# Substitutions in a minibinder for a bacterial HEPN domain-containing protein

The target is a HEPN domain-containing protein from bacteria.

Target sequence: MKAEIRTLIAYRLERANEALAEANLLLECGFANTAVSRLYYSCFYAVSALLLAKGFSSAKHSGIRSLFHQHFVKTGVIKANSGRLYDRFFDNRQRGDYQDLVRFDPNDVLAWHIEAKQFVETIETLVQEELKRPE

Starting minibinder: SRALRELRELLRPFGERAFRLIVRHEPQREIEQLVEVLKGKSRAEARERLRRLIAYYQREAAREAAEQ

Folding the sequences together gives this model.
């Protein structure tokens, strides 16, 4: 694997973890809608890194979602529950309507932060396993 | 609005650019929630929370520019 690709993979994982920390800060500030958006981006960056480690990429969020399901969820490499988690965050980000009068329960968003962190950790493990494979 | 005036006052040590960064990214309802959260904190804690938020929005603005 080329050094440039390894660097981009590492950068995307770094951004995933940064987004988790940002979501926590935003929750502490009462910005629940923005925090949920950052939780999506944390999962998106992690999945983008995993896909790149397997030689896949897409310029579109929907393309990343499709490749993730095709290569990891439908194959059973990643549990169906984690695929449903990604889809929930994907849908929430795409709507943009969390700025309507509906308020998220902070306890729900805290639970979602835990789930997103576990998701990113799972993806990181898979990425590290892929980076160790002999070519 | 009252929340916007209160946020501007809290952000005075950080400058008008910091105020504009936050209000550019957050609707008035979210600003109201932020002000209530900050009122529940000591002055030092509120200042530190605002510093972290400003840094976040500075990074977000940089990301948006790179995507242009």

All structures and binding outcomes here are computational predictions, and none has been measured.

## Round 1

What does Arg52Val do in the binder's fourth helix?

Prediction: The effect is negative. Arg52 lies against target Leu25 and forms a salt bridge with target Glu28, whereas the valine variant cannot be placed reliably. A short, uncharged side chain probably cannot do both jobs. The starting design remains the baseline.

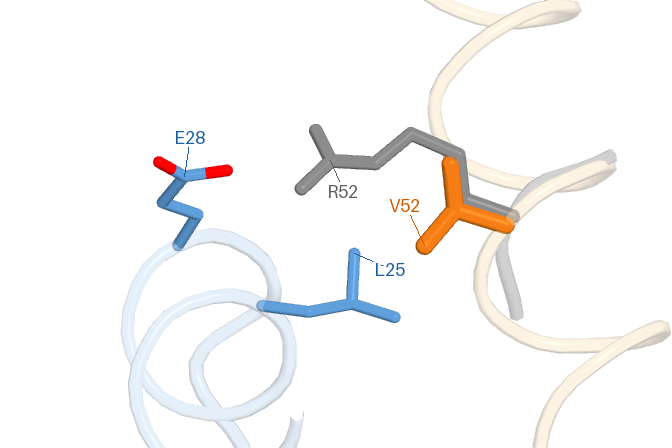
Arg52Val, overlaid on the earlier pose near target Leu25 and Glu28, with the old side chain gray, the new one orange and target residues blue. Only one of the repeated predictions is pictured each time, with dashes for its possible hydrogen bonds; the text counts only contacts that most of the models share.

## Round 2

How does the binder fare with two new aromatic side chains, Glu30Phe/Tyr57Trp?

Prediction: It is less likely to bind, by the model. Glu30 and Tyr57 both rest on target Phe31, and replacing them leaves the pose uncertain. The larger rings may crowd that site, though neither substitution can be blamed individually.

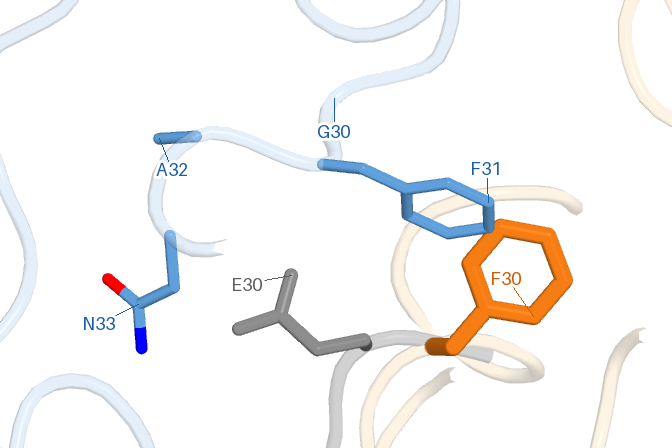
Glu30Phe, overlaid on the earlier pose beside target Gly30, Phe31, Ala32 and Asn33.

## Round 3

What follows from Gln33Glu in the binder's third helix?

Prediction: The predicted effect is negative. Gln33 only grazes target Cys29 and Gly30, yet the glutamate variant has no dependable docked position. Such light contacts do not explain the loss.

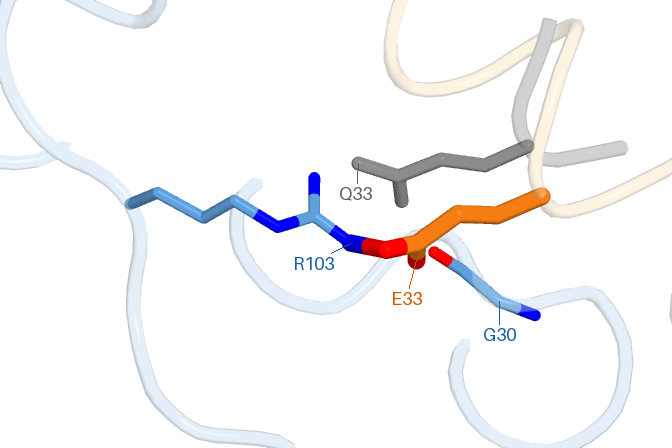
Gln33Glu with target Gly30 and Arg103.

## Round 4

How does Arg52Ile compare with the baseline?

Prediction: Binding becomes less likely in the model. Arginine's contacts with target Leu25 and Glu28 give way to an unresolved pose. Isoleucine is larger than valine but is also uncharged and branched near the backbone, so the position may need reach, positive charge or both.

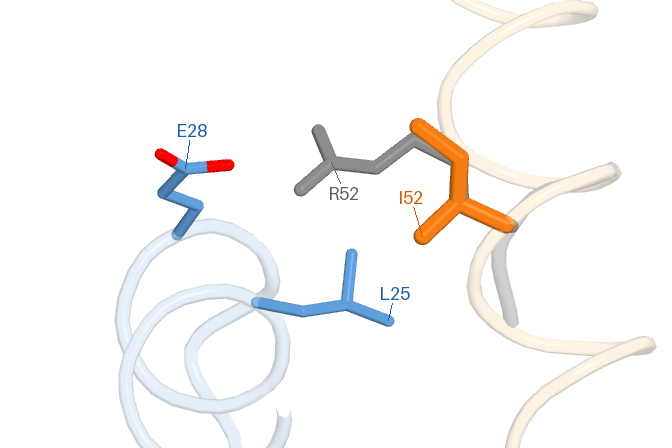
Arg52Ile, overlaid on the earlier pose near target Leu25 and Glu28.

## Round 5

What happens when neighboring binder residues change together in Gln33Tyr/Leu34Phe?

Prediction: The pair has a negative effect. Leu34 sits against target Cys29 and Phe31, while Gln33 skims target Cys29 and Gly30. The model cannot settle on a placement for the variant. The rings may be too bulky for this surface, but their separate effects are unknown.

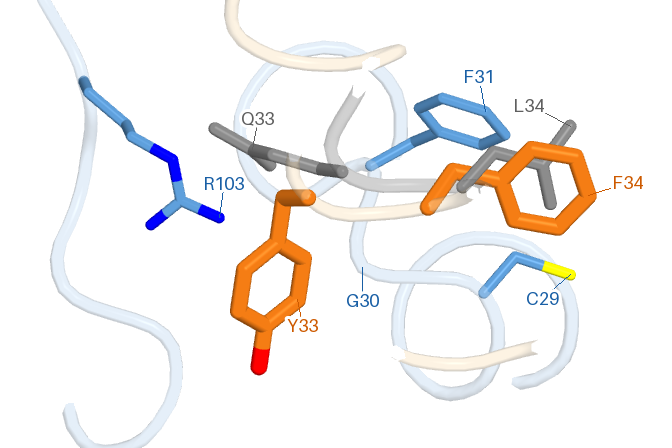
Gln33Tyr/Leu34Phe with target Cys29, Gly30, Phe31 and Arg103.

## Round 6

What comes of Arg49Asn in the binder's fourth helix?

Prediction: The effect is roughly neutral, and the baseline stays. Arg49 lies against target Glu28 and Cys29, making a salt bridge to Glu28 and a hydrogen bond to its backbone. Asn49 merely brushes Cys29. This suggests that arginine's polar contacts bring little net benefit, perhaps because water competes for them.

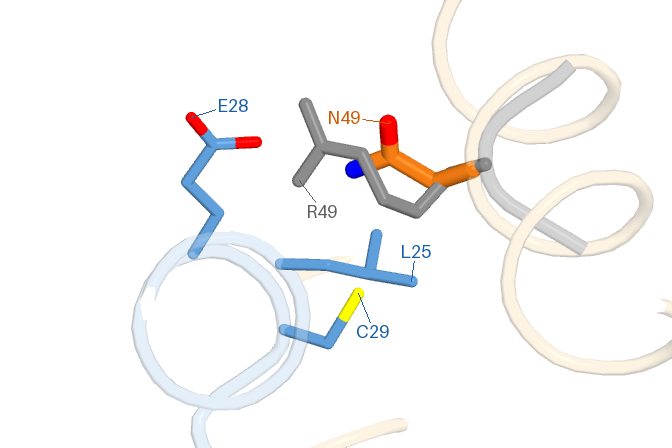
Arg49Asn with target Leu25, Glu28 and Cys29.

## Round 7

How does the binder respond to a smaller hydrophobic side chain, Leu34Val?

Prediction: It is less likely to bind, by the model. Leucine reaches target Cys29 and Phe31, while the valine variant yields no trustworthy arrangement. Valine may fall short of that patch, and it is also generally less favorable in a helix.

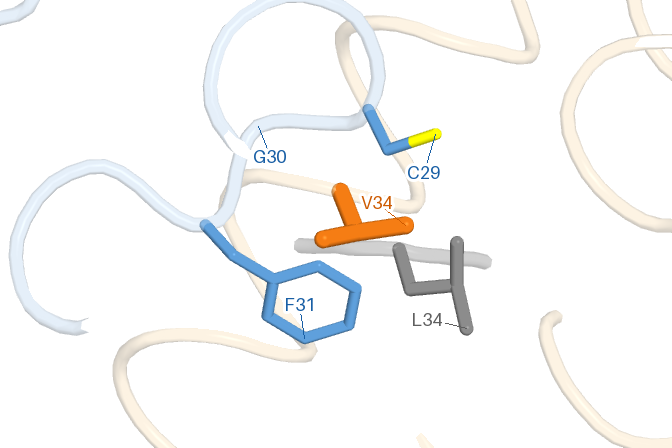
Leu34Val with target Cys29, Gly30 and Phe31.

## Round 8

What is the effect of removing a binder charge with Arg63Gln?

Prediction: It is negative. Arg63 forms salt bridges with target Glu18 and Glu22, although it also touches target Arg15 and lies near Arg38, both positive like itself. With glutamine, the pose is uncertain. Attraction to the glutamates plausibly outweighs the nearby repulsion.

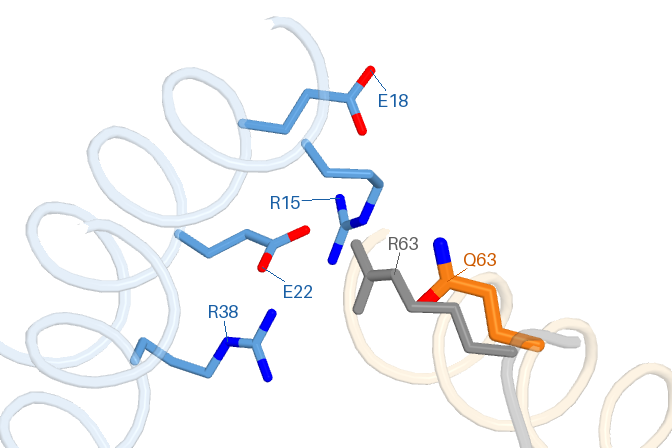
Arg63Gln with target Arg15, Glu18, Glu22 and Arg38.

## Round 9

What does Val37Ile do in the binder's third helix?

Prediction: The effect is positive, and this variant becomes the baseline. Valine hardly reaches target Glu28 and Cys29, whereas isoleucine settles against Cys29, probably filling a small gap with its extra carbon. Elsewhere, binder Gln33 gains a hydrogen bond to the backbone of target Gly30, and binder Arg63 stops resting on target Arg15.

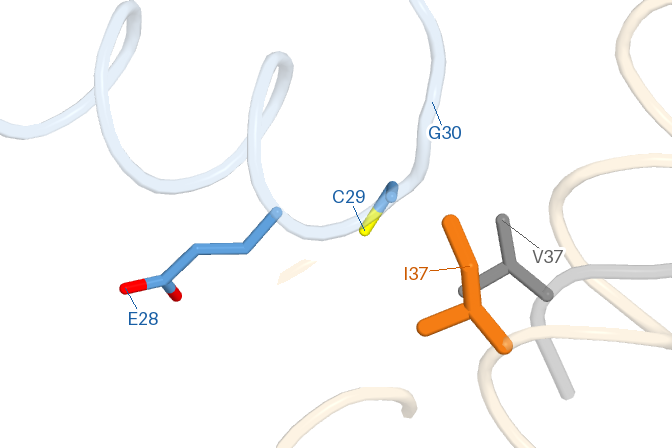
Val37Ile with target Glu28, Cys29 and Gly30.

## Round 10

How does Ala65Glu, near the binder's C-terminus, affect the design?

Prediction: Modelled binding is about the same, so the substitution is not kept. Neither residue makes a lasting contact with the target. Binder Arg63 regains its packing against target Arg15 and binder Gln33 loses its bond to target Gly30, with little net consequence.

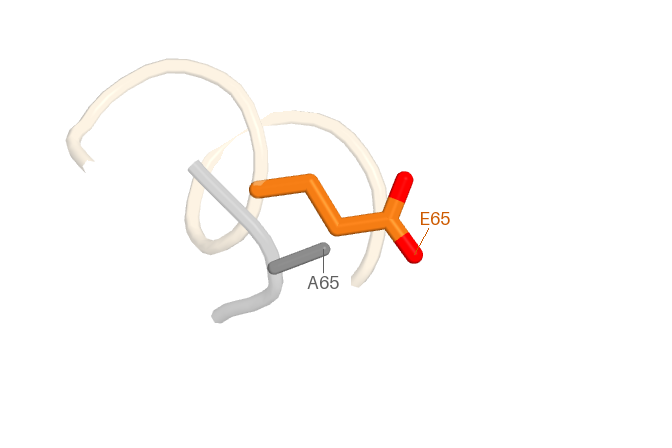
Ala65Glu, with no target residue near enough to be drawn.

## Round 11

What happens with Glu26Gln in a binder loop?

Prediction: The design is more likely to bind, by the model, and Gln26 joins Ile37 in the baseline. Both glutamate and glutamine lie on target Phe31 and hydrogen-bond to target Thr34, while binder Gln33 loses its bond to target Gly30. The contacts therefore do not explain the gain. A neutral amide may simply cost less than a carboxylate to shield from water.

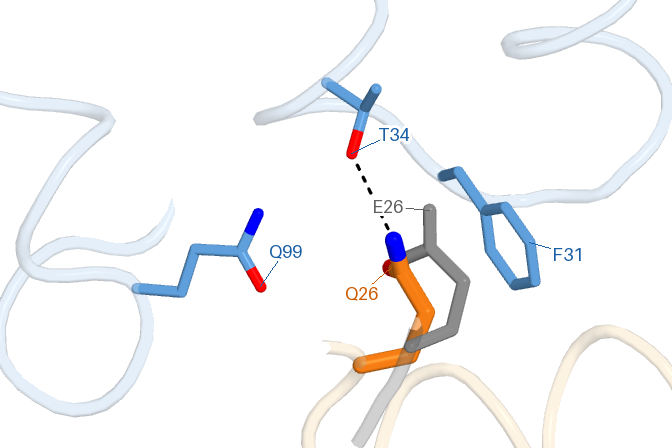
Glu26Gln with target Phe31, Thr34 and Gln99.

## Round 12

What does Glu60Val change in the binder's fourth helix?

Prediction: The outcome is essentially unchanged, and the baseline keeps Glu60. That glutamate pairs with target Arg38 but also sits near the negative target Glu22. Valine makes no consistent contact, so losing an attraction and a repulsion together may balance out.

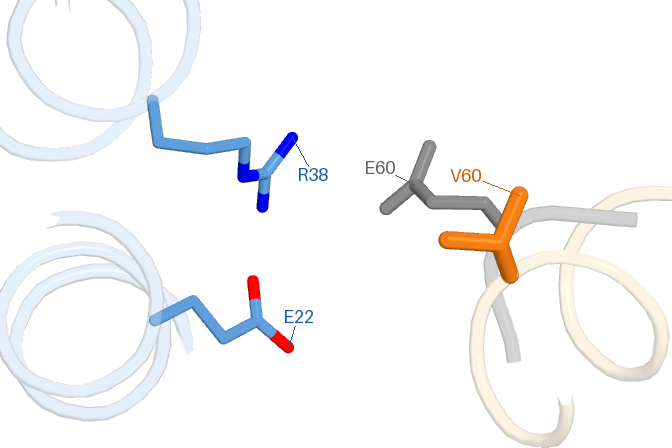
Glu60Val with target Glu22 and Arg38.

## Round 13

How does the binder fare with Glu30Asn?

Prediction: The predicted effect is positive, and Asn30 is carried forward. Old and new side chains both touch target Phe31, so no added contact accounts for the result. A compact, neutral group may suit the edge of this aromatic ring better than a charged one.

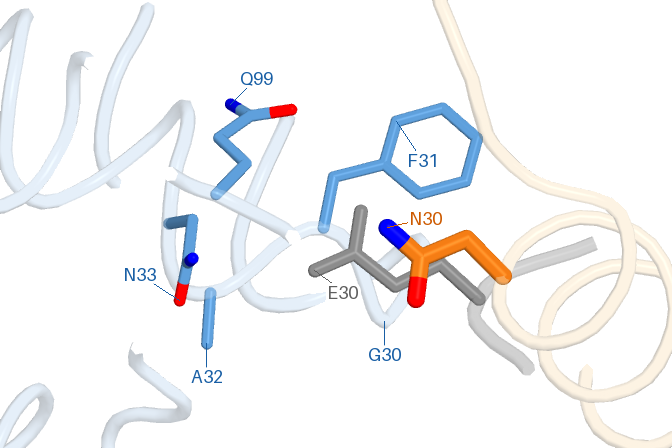
Glu30Asn with target Gly30, Phe31, Ala32, Asn33 and Gln99.

## Round 14

What results from Gln33Arg/Arg52Lys?

Prediction: The design is about as likely to bind in the model, and neither substitution is kept. Binder position 33 trades a faint touch on target Gly30 for a positive charge near target Arg103. Lys52 rests on target Leu25, as Arg52 does in this baseline. That fits a preference for a long, positive side chain at 52, although the two changes could offset each other.

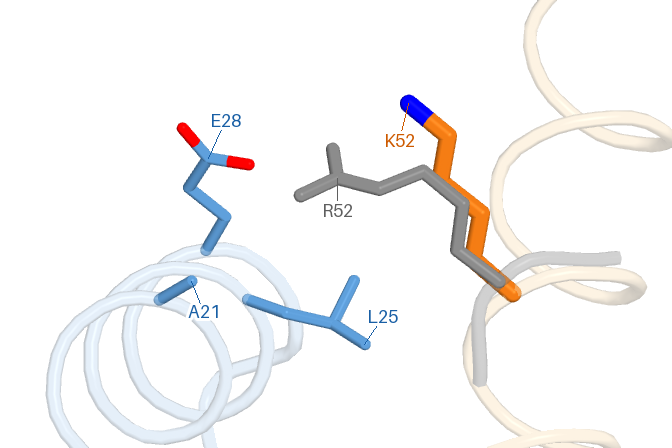
Arg52Lys with target Ala21, Leu25 and Glu28.

## Round 15

What does Tyr56Lys do in the binder's fourth helix?

Prediction: The effect is strongly negative. Tyr56 lies across target Glu22, Leu26 and Arg38, and the lysine variant cannot be docked with confidence. A flexible chain probably cannot replace the ring's broad surface, and its charge may be unwelcome beside Arg38.

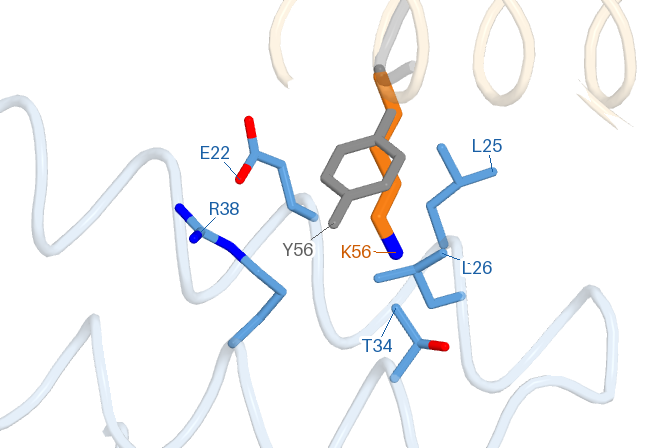
Tyr56Lys, overlaid on the earlier pose near target Glu22, Leu25, Leu26, Thr34 and Arg38.

## Round 16

How does Tyr56Ser/Arg63His compare with the baseline?

Prediction: Binding is far less likely, by the model. The pair removes both the ring that covers target Glu22, Leu26 and Arg38 and the arginine that pairs with target Glu18 and Glu22. No reliable pose emerges. Either loss could contribute, since each position also suffers when changed alone to another residue.

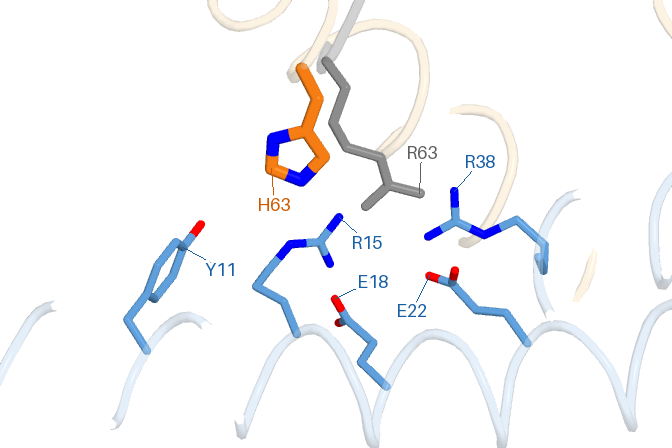
Arg63His, overlaid on the earlier pose near target Tyr11, Arg15, Glu18, Glu22 and Arg38.

## Round 17

What follows from Gln26Ala in the binder loop?

Prediction: A large negative effect follows. Alanine still touches target Phe31 but lacks glutamine's hydrogen bond to target Thr34. Together with round 11, this suggests that the position favors a neutral side chain able to reach and bond to that hydroxyl.

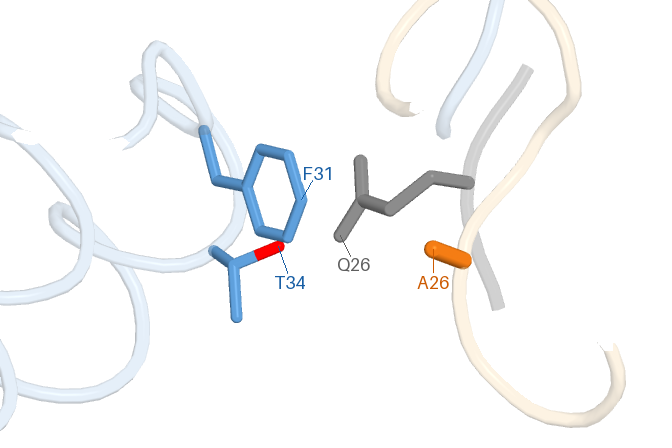
Gln26Ala with target Phe31 and Thr34.

## Round 18

How does the binder respond to Arg49Phe?

Prediction: The model finds it much less likely to bind. Phe49 lies against target Leu25, Glu28 and Cys29, without arginine's polar bonds to Glu28. Binder Tyr57 gains contact with target Phe31, but binder Gln26, Leu53 and Arg63 lose their links to target Thr34, Phe31 and Glu18, respectively. Because asparagine is tolerated here, the likelier cause is a bulky ring shifting the interface rather than the missing charge.

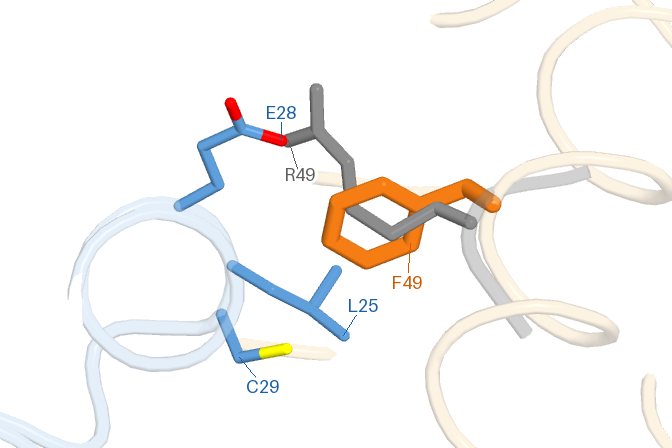
Arg49Phe with target Leu25, Glu28 and Cys29.

## Round 19

What comes of Arg49Leu/Ala66Glu?

Prediction: The effect is positive, and both substitutions enter the baseline. Leu49 stays against target Glu28 and Cys29 while giving up arginine's polar bonds. Ala66 has no stable partner, but Glu66 hydrogen-bonds to target Tyr11 and forms a salt bridge with target Arg15. Binder Glu67 also engages, pairing with target Arg15 and Arg38 and resting on Tyr41. The acidic helix end appears to extend the interface onto a positive patch, though neither substitution is tested alone.

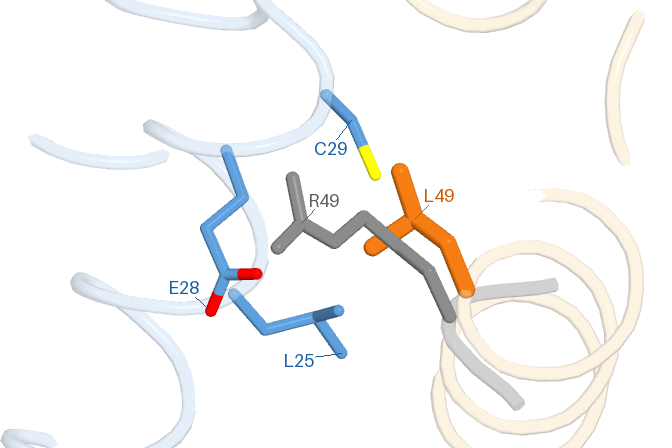
Arg49Leu with target Leu25, Glu28 and Cys29.

## The resulting design

The best design overall carries Glu26Gln/Glu30Asn/Val37Ile/Arg49Leu/Ala66Glu. By the model, it is far more likely to bind than the starting design, and its interface is predicted with confidence.

Final sequence: SRALRELRELLRPFGERAFRLIVRHQPQRNIEQLVEILKGKSRAEARELLRRLIAYYQREAAREAEEQ

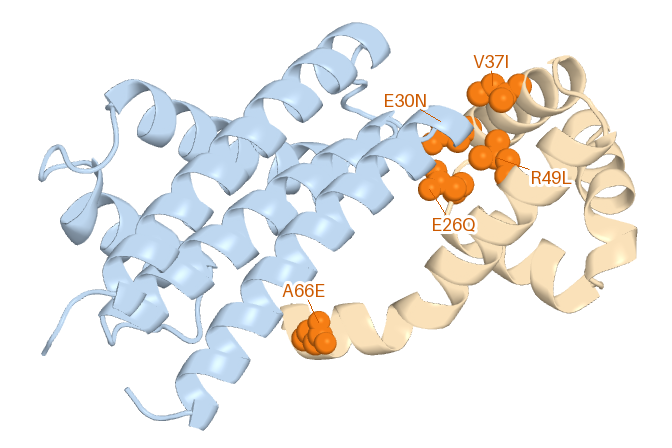
The whole final complex, with the target pale blue, the binder pale orange and side chains that differ from the start as orange spheres.

## What does this target want from a binder?

Around target Cys29 and Phe31, the predictions favor medium-sized aliphatic side chains, supplied by binder Leu34, Ile37 and Leu53. Beside them, neutral amides do better than glutamates: binder Asn30 and Gln26 both touch Phe31, and Gln26 also bonds to target Thr34. Binder position 49 accepts arginine, asparagine or, alongside Glu66, leucine.

Along the target's helices, the predictions favor binder Tyr56 over target Glu22, Leu26 and Arg38, a long positive side chain at binder 52 near target Leu25 and Glu28, and binder Arg63 facing target Glu22. The best design also sets its acidic Glu66 and Glu67 against target Arg15, with Glu67 reaching target Arg38, Tyr41, Tyr45 and His61.

In the binder, the predictions argue against losing the ring at 56, alanine at 26, valine at 34, glutamate at 33, phenylalanine at 49, valine or isoleucine at 52, and glutamine at 63. Both pairs of aromatic substitutions around target Phe31 are also disfavored, so a close fit seems to matter more there than added bulk.